Mutating a nanobody against nitrogen regulatory protein P-II

The target, nitrogen regulatory protein P-II from Pseudomonadota: MTTPATKISIVAERFLLPQIERVLEAERVSGYSIFPGGGKGAHGIHPVDGASLVREFSIVKLEAVILDRPAAERIAEALARESFQRHSGIVWLESVEVVRAEKF

The starting nanobody, numbered sequentially rather than by an antibody scheme: QVQLQESGGGLEQPGGSLRLSCATSGVTSRIKEIGWYRQAPGKQRELVATFVGERTTEYADFVEGRFTISRDNAKNTVYLQMNGLRPEDTAVYYCHALIDDGRSPSLRSYWGQGTQVTVSS

A model of the two together, with the target as the first chain:
């Protein structure tokens, strides 16, 4: 049996994680997954010694499945307004069907 | 069950020092990141200092060399040595860890309950 739901996906710099978690918690999201993002962060400053810094773990992707579409939309809007104005990040929504585990 | 337990907070005078401790227990997977965040009243939680992986450290700019993060793997404990304390350092300090799930490629985020640091004005 499947249930219609909305999947919210968030890709952002790792240091934004507490802010993203706060927005999800404000809408009482019951669970989300955090995935380490592979990425190359280029320093915007060219150091005198010429070193180029690449962070091994500079990006995270969060995913959550939300049954209440208006809540998912509020989360996406809050992230865009609050977290992504000053820092890079992207959030999107997908219509999905969730398969619930059957009880034994 | 993973637990992060902070200790060492308290009341200090400007210019004083505190050492915060975060004891970890129940960890059965690789810790990808462990360190310290803080939250002052009315403000968003912000990074203070953290280990990324085993040996790489990152500090927020406001630390200005006053705080030092360290770890003792034999005791499963991460420390924050806080020197030159200022009234603006008043906040709840949280231990935070990102730990491999162990059964999937995802990470799990864990927070301690926090320890209050108060620096008198």
């Amino acid at each position: 049996m499947t249930t219609p739901a909305t999947k919210i996906s968030i890709v952002a710099e790792r240091f934004l994680l507490p802010q993203i978690e706060r927005v999800l918690e404000a809408e009482r999201v019951s669970g989300y997954s955090i995935f380490p993002g592979g990425g190359k962060g280029a320093h915007g400053i060219h150091p005198v010694d010429g070193a180029s810094l690449v962070r091994e773990f500079s990006i995270v992707k969060l995913e959550a499945v939300i049954l209440d579409r208006p809540a998912a939309e509020r989360i996406a809007e809050a992230l865009a307004r609050e977290s992504f104005q000053r820092h890079s990040g992207i959030v999107w929504l997908e219509s999905v069907e969730v398969v619930r585990a059957e009880k034994f | 069950q993973v637990q992060l337990q902070e200790s060492g907070g308290g009341l200090e005078q400007p210019g004083g020092s505190l050492r915060l401790s975060c004891a970890t227990s129940g960890v059965t997977s690789r810790i990808k990141e462990i360190g310290w965040y803080r939250q002052a009243p009315g403000k968003q939680r912000e990074l203070v200092a953290t280990f990324v992986g085993e040996r790489t450290t990152e500090y927020a700019d406001f630390v200005e060399g006053r705080f030092t993060i360290s770890r003792d793997n034999a005791k499963n404990t991460v420390y924050l040595q806080m020197n030159g304390l200022r009234p603006e350092d008043t906040a709840v300090y949280y231990c935070h860890a990102l730990i491999d799930d162990g059964r999937s490629p995802s990470l799990r985020s864990y927070w301690g309950q926090g320890t209050q640091v108060t620096v008198s004005s």

All structures and effects on binding here are a prediction model's plausible estimates, and none has been measured.

Step 1. What does Val52Glu + Leu107Trp do to the starting nanobody?

Prediction: Computed binding goes down. At the start, Leu107 in CDR3 rests against target Ile34, Pro36 and Phe57, with a backbone hydrogen bond to Ile34, while Val52 in CDR2 grazes target Arg14 and Phe57. The mutant cannot be placed reliably. Tryptophan may be too bulky for that nonpolar patch, though the new glutamate could also matter.

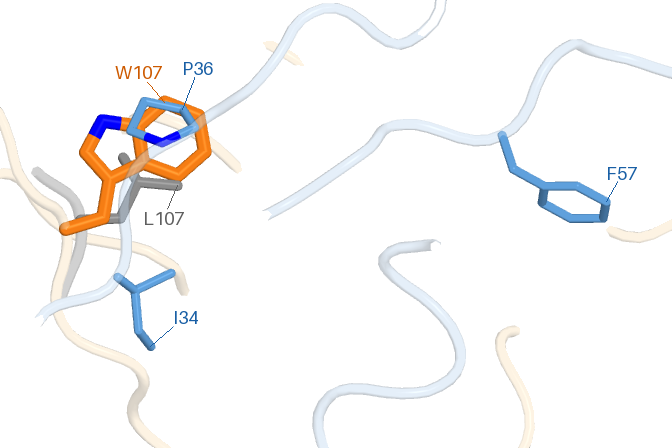
Leu107Trp beside target Ile34, Pro36 and Phe57, with the old side chain gray, the new one orange and the target blue. Here and below, any dashes link polar atoms that lie close in one sampled model; the description keeps to bonds found in a majority of the models.

Step 2. How does Val52Ser + Ser106Lys + Leu107Tyr compare with the start, which remains the baseline?

Prediction: It is computed to be unfavorable, with no clear binding position. In CDR3, a long, charged lysine replaces the small serine lying against target Phe35, and an aromatic ring replaces the leucine. Crowding is possible, but the three mutations cannot be judged separately.

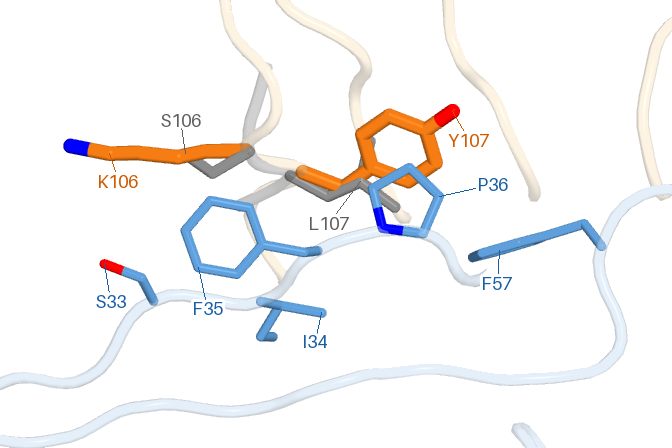
Leu107Tyr and Ser106Lys laid onto the baseline pose, near target Ile34, Phe35 and Pro36.

Step 3. What about Glu33Ile + Val52Ile + Leu107Arg?

Prediction: This variant is less likely to bind, by the model, and its placement is uncertain. Glu33 in CDR1 forms a salt bridge with target Arg14, which isoleucine cannot make. Arg107 also brings a charge to leucine's nonpolar site, where it may be costly to bury.

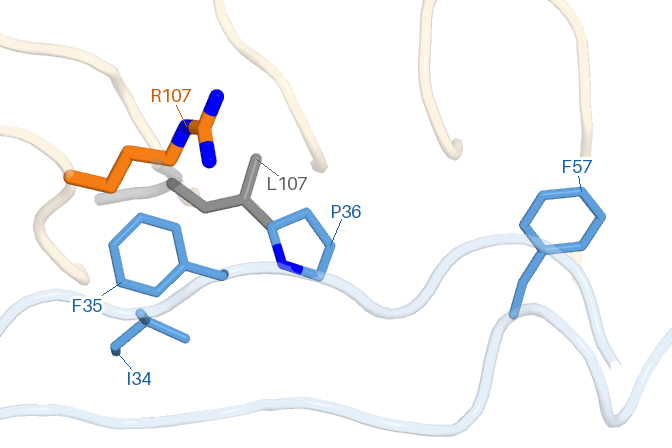
Leu107Arg with target Ile34, Phe35, Pro36 and Phe57.

Step 4. What happens with Ser106Arg + Leu107Glu, both in CDR3?

Prediction: The pair is predicted to be deleterious, and no dependable complex emerges. The original residues lie along target Ile34, Phe35 and Pro36, whose side chains offer no charged partner, so arginine and glutamate probably suit this stretch poorly.

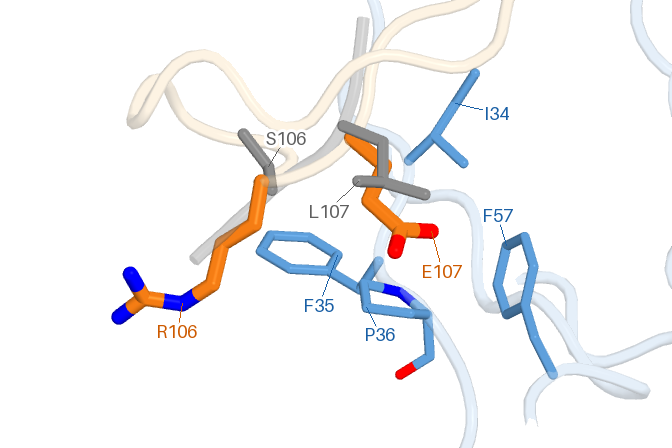
Ser106Arg and Leu107Glu overlaid on the baseline pose, by target Ile34, Phe35 and Pro36.

Step 5. How does Pro105Gln + Leu107Met fare in the same loop?

Prediction: Computed binding goes up, and this becomes the baseline. Met107 keeps the backbone hydrogen bond and the packing with target Ile34 and Pro36, while trading target Phe57 for Phe35. Gln105, like the proline, only brushes target Phe35 and Pro36. Flexible, nonpolar methionine may fit this surface better, or losing proline may relax the loop.

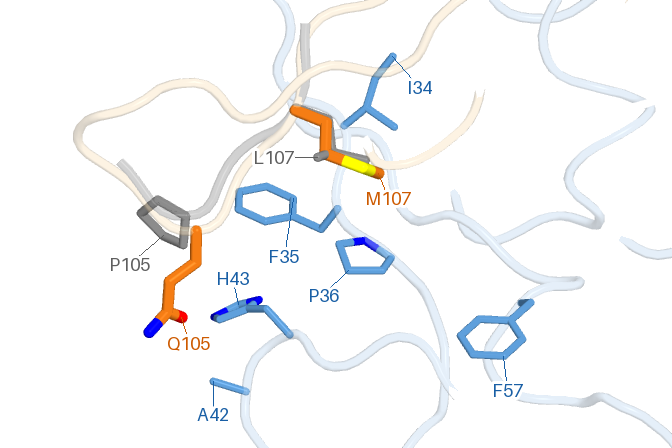
Leu107Met and Pro105Gln with target Ile34, Phe35, Pro36 and Phe57.

Step 6. What does Lys32Tyr + Val52Ile + Met107Ala do to the new baseline?

Prediction: It is predicted to be roughly neutral, and is not kept. Ala107 retains the backbone hydrogen bond but packs only against target Pro36, and Ile52 gives up valine's contact with target Phe57 to skim target Ser58. In CDR1, Tyr32 reaches target Pro36, whereas lysine has no stable partner, and binder Leu98 meets that proline too. These gains may offset the losses.

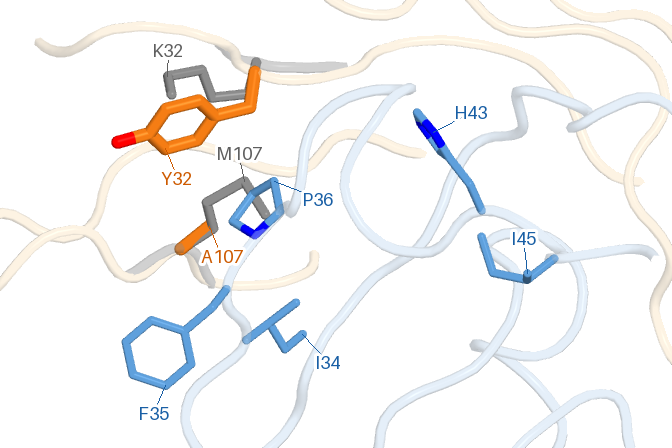
Met107Ala and Lys32Tyr with target Ile34, Phe35 and Pro36.

Step 7. What follows from Arg30Val + Leu98Ser?

Prediction: Computed binding drops sharply, leaving no trustworthy pose. Arg30 in CDR1 has no lasting target contact, but Leu98 in CDR3 sits against target Leu17. Losing that hydrophobic contact to a small, polar serine seems the likelier cause.

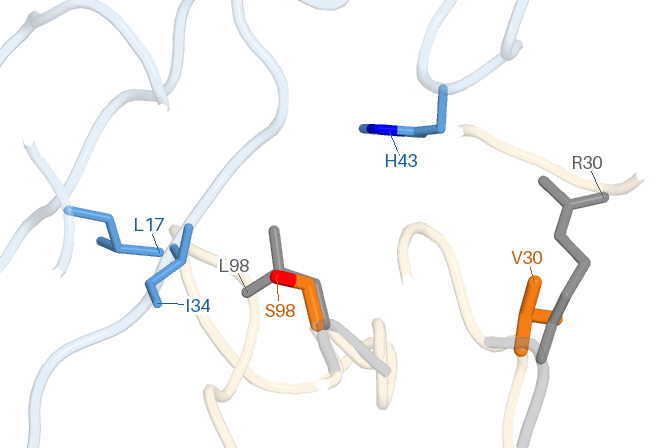
Leu98Ser and Arg30Val laid onto the baseline pose, with target Leu17, Ile34 and His43.

Step 8. And Val52Ile + Gln105Pro + Met107Ala?

Prediction: The combination is computed to be unfavorable. Ala107 again loses packing with target Ile34 and Phe35. Ile52 moves from target Phe57 to Arg14, Pro105 meets target Phe35, and binder Lys32 and Leu98 reach target Pro36. This variant differs from step 6 only at positions 32 and 105, so Tyr32 or Gln105 may help there, though the contacts do not show why.

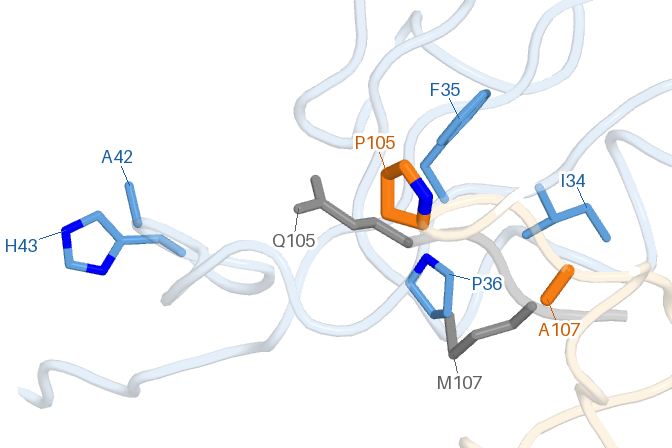
Met107Ala and Gln105Pro near target Ile34, Phe35 and Pro36.

Step 9. What is the effect of Val52Gly + Ser109Leu?

Prediction: It is predicted to be strongly deleterious, and the nanobody finds no convincing position. Ser109 in CDR3 hydrogen-bonds to target Glu21, which leucine's side chain cannot do. Glycine also removes the side chain that meets target Phe57, so either loss could contribute.

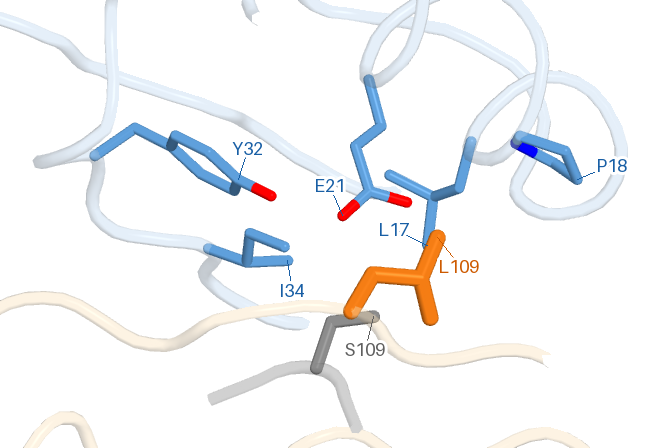
Ser109Leu with target Leu17, Pro18 and Glu21.

Step 10. How does the nanobody respond to Glu58Trp + Ser106Trp + Ser109Ile?

Prediction: By the model, it is far less likely to bind, and its pose is unresolved. Glu58 in CDR2 forms a salt bridge with target Arg14. Tryptophan cannot replace that charge, nor isoleucine the hydroxyl facing target Glu21, and Trp106 may crowd target Phe35.

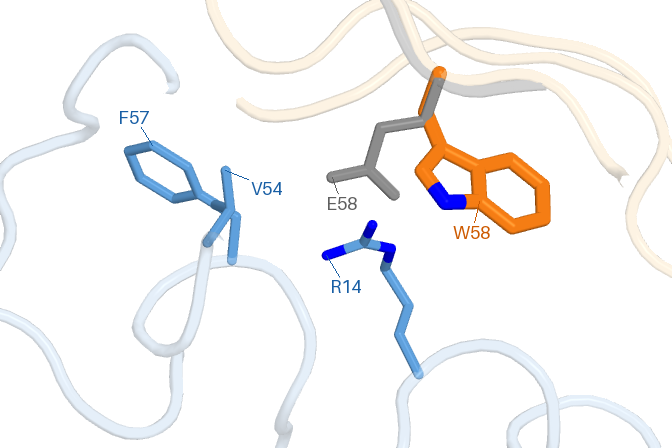
Glu58Trp overlaid on the baseline pose, near target Arg14, Val54 and Phe57.

Step 11. What comes of Leu98Ile + Ser106Asp + Ser109Arg, all in CDR3?

Prediction: The set is computed to be highly unfavorable, with no reliable placement. The original residues meet target Leu17, Phe35 and Glu21, respectively. Arginine could in principle pair with that glutamate but may be too long for serine's place. The altered branching at 98 or the charge at 106 could also interfere.

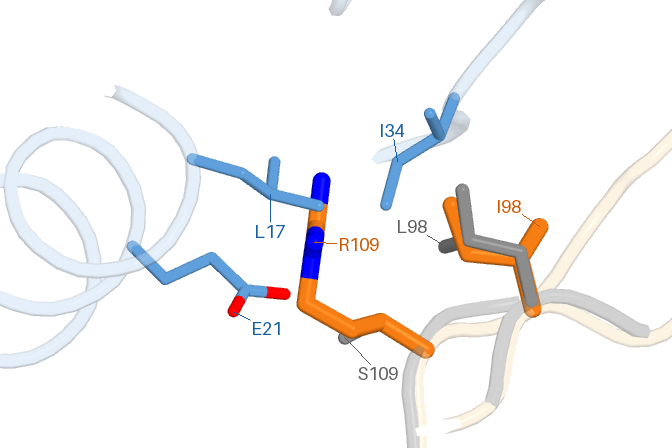
Ser109Arg and Leu98Ile laid onto the baseline pose, with target Leu17, Glu21 and Ile34.

Step 12. What does Lys32Glu + Val52Arg change?

Prediction: Computed binding falls. Position 32 makes no consistent contact with either charge. Arg52 leaves valine's partner, target Phe57, and lies against target Arg14, where the two positive charges probably repel.

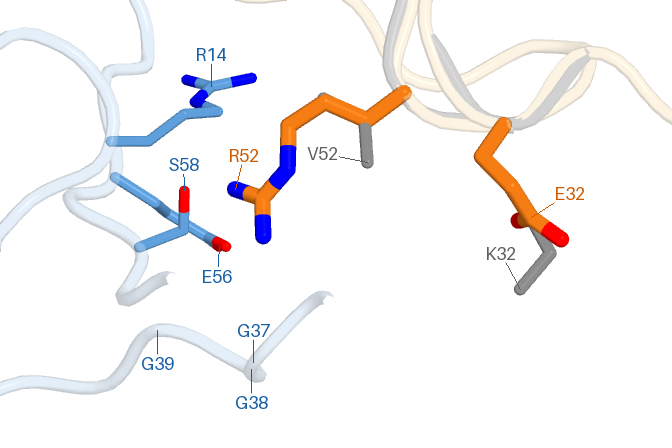
Val52Arg and Lys32Glu near target Arg14, Glu56 and Ser58, with the old binder laid onto the new pose.

Step 13. How does Val52Ser + Leu98Arg + Ser109Ile turn out?

Prediction: The model finds it much less likely to bind and cannot settle on a pose. Polar or charged groups replace the hydrophobic side chains facing target Phe57 and Leu17, while a hydrophobic one replaces the serine bonded to target Glu21. Any of the three may be mismatched.

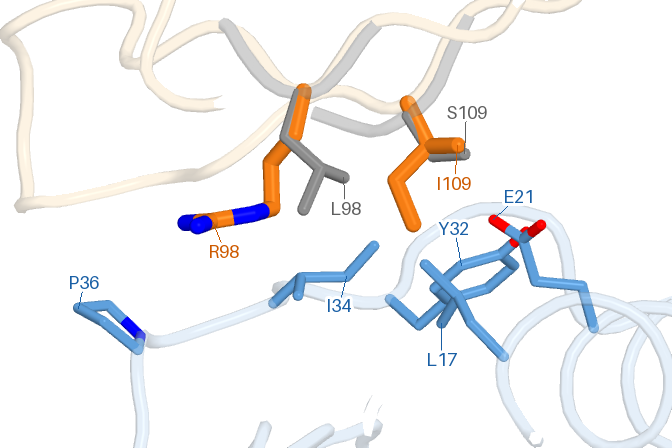
Ser109Ile and Leu98Arg overlaid on the baseline pose, by target Leu17, Glu21 and Ile34.

Step 14. What about Val52Asn + Glu58Ile + Ser109Gly?

Prediction: Computed binding goes down steeply, and the arrangement is uncertain. The mutations remove the valine against target Phe57, the charge paired with target Arg14 and the hydroxyl facing target Glu21. Glycine adds no bulk, so a lost hydrogen bond is a possible explanation common to every replacement of Ser109.

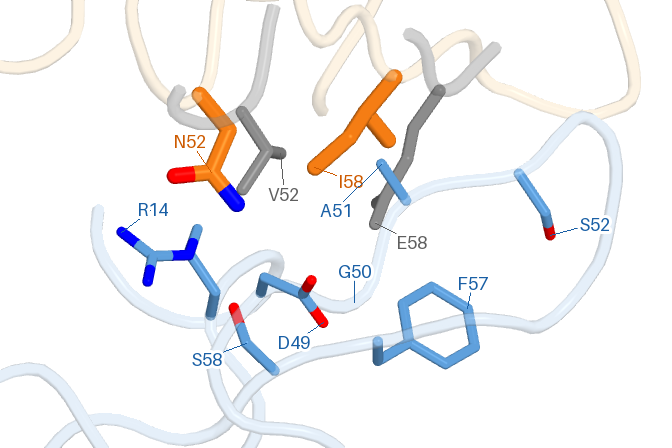
Glu58Ile and Val52Asn with target Arg14, Asp49 and Phe57.

Step 15. What is the result of Thr56Val + Ser106Ile?

Prediction: The pair is predicted to be deleterious. Position 56 in CDR2 has no regular target contact before or after. Ile106 keeps serine's contact with target Phe35 and adds target Ser33, while binder Gln105 settles against that same Phe35. The added contacts do not explain the decline.

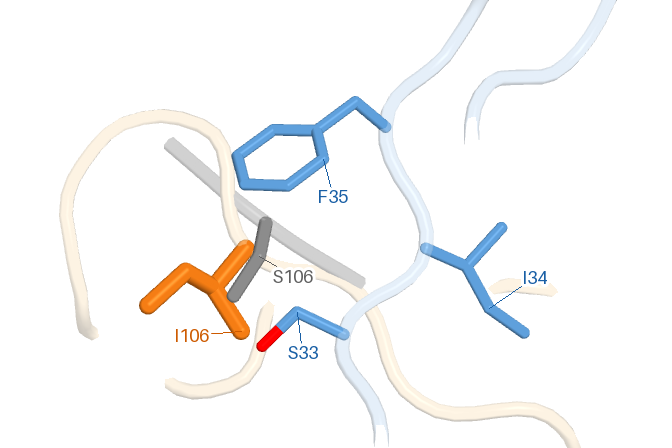
Ser106Ile beside target Ser33, Ile34 and Phe35.

Step 16. How does Glu58Asp + Ser106Val compare with the baseline?

Prediction: It is computed to be unfavorable. Asp58 keeps the negative charge but loses the salt bridge to target Arg14, and only grazes target Glu56 and Phe57. Aspartate, one carbon shorter, may lack the reach. Val106 meets target Ser33 and Phe35 like the isoleucine in step 15, and may share the cost.

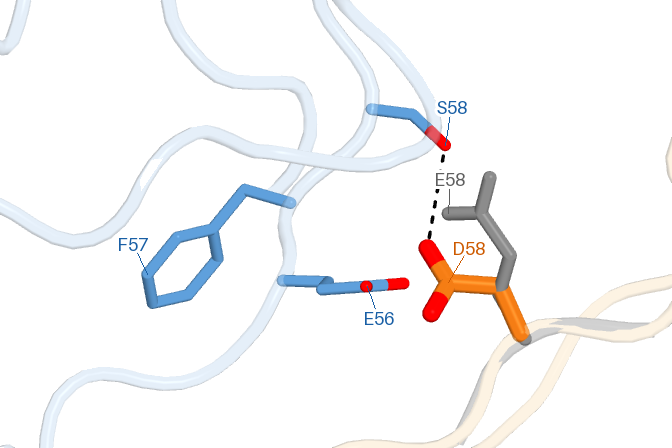
Glu58Asp near target Glu56, Phe57 and Ser58, with the old binder laid onto the new pose.

Step 17. What happens with Glu33Ser + Gly53Ala + Gln105Glu?

Prediction: The set is predicted to be strongly beneficial and becomes the baseline. Ser33 gives up the salt bridge to target Arg14, barely reaching it, and the pose shifts. Ala53 in CDR2 now brushes target Glu56, and Glu105 rests against target Phe35, which glutamine only skims. Binder Lys32 gains contact with target Pro36, and binder Leu98 with target Arg14. The smaller residue at 33 may let the nanobody seat itself better, but no mutation is tested alone.

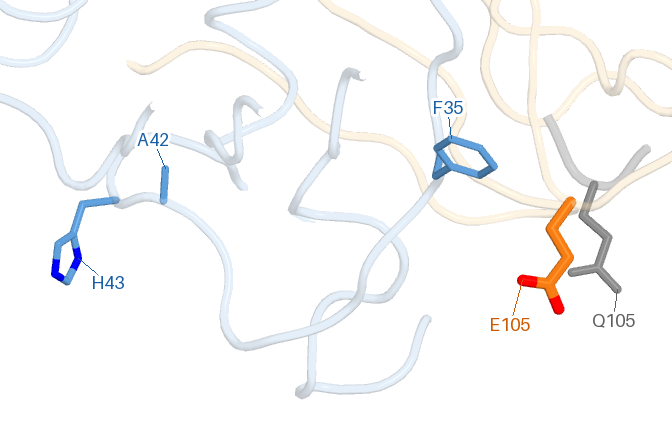
Gln105Glu with target Phe35, Ala42 and His43.

The best design overall carries Glu33Ser + Gly53Ala + Pro105Glu + Leu107Met, from steps 5 and 17. It is far more likely to bind than the start, by the model, although its interface is predicted with only moderate confidence.

Its sequence: QVQLQESGGGLEQPGGSLRLSCATSGVTSRIKSIGWYRQAPGKQRELVATFVAERTTEYADFVEGRFTISRDNAKNTVYLQMNGLRPEDTAVYYCHALIDDGRSESMRSYWGQGTQVTVSS

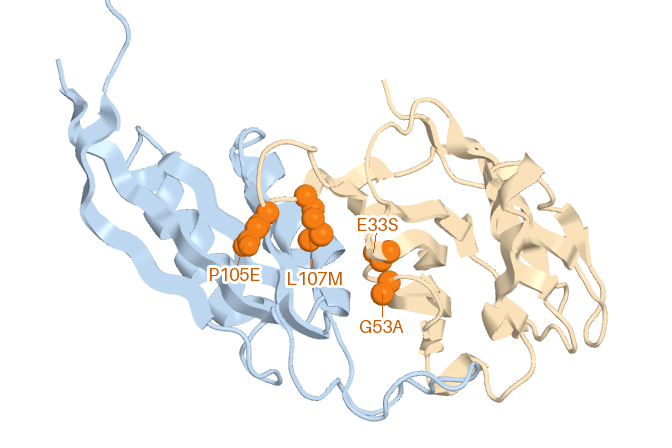
The whole final complex, with the target pale blue, the binder pale orange and the side chains that differ from the start as orange spheres.

So what does this target want from a binder? The predictions favor a CDR3 lying along target Ile34, Phe35 and Pro36, with a backbone hydrogen bond and a flexible, nonpolar side chain such as methionine at 107. They also favor a small serine at 106, leucine at 98 against target Leu17, and serine at 109 bonding to target Glu21. In CDR2, they prefer valine at 52 against target Phe57 and glutamate at 58, which in the final design pairs with target Arg14 and Arg55. Binder Ser33, Ala53 and Glu105 are favored as a group.

Unmutated positions carry much of the remaining modelled interface. Framework Tyr37, Arg45 and Trp111 gather around target Pro18, and binder Leu47 meets target Phe15. Binder Gln44 and Trp111 hydrogen-bond to target Gln19 and Glu21, and the backbones of binder Tyr59 and Asp61 bond to target His46 and Gly44, respectively.

Since every mutation comes with others, the cautions are inferences. The predictions argue against aromatic or charged residues at 107, larger residues at 106, arginine at 52 beside target Arg14, and replacing binder Glu58, Leu98 or Ser109.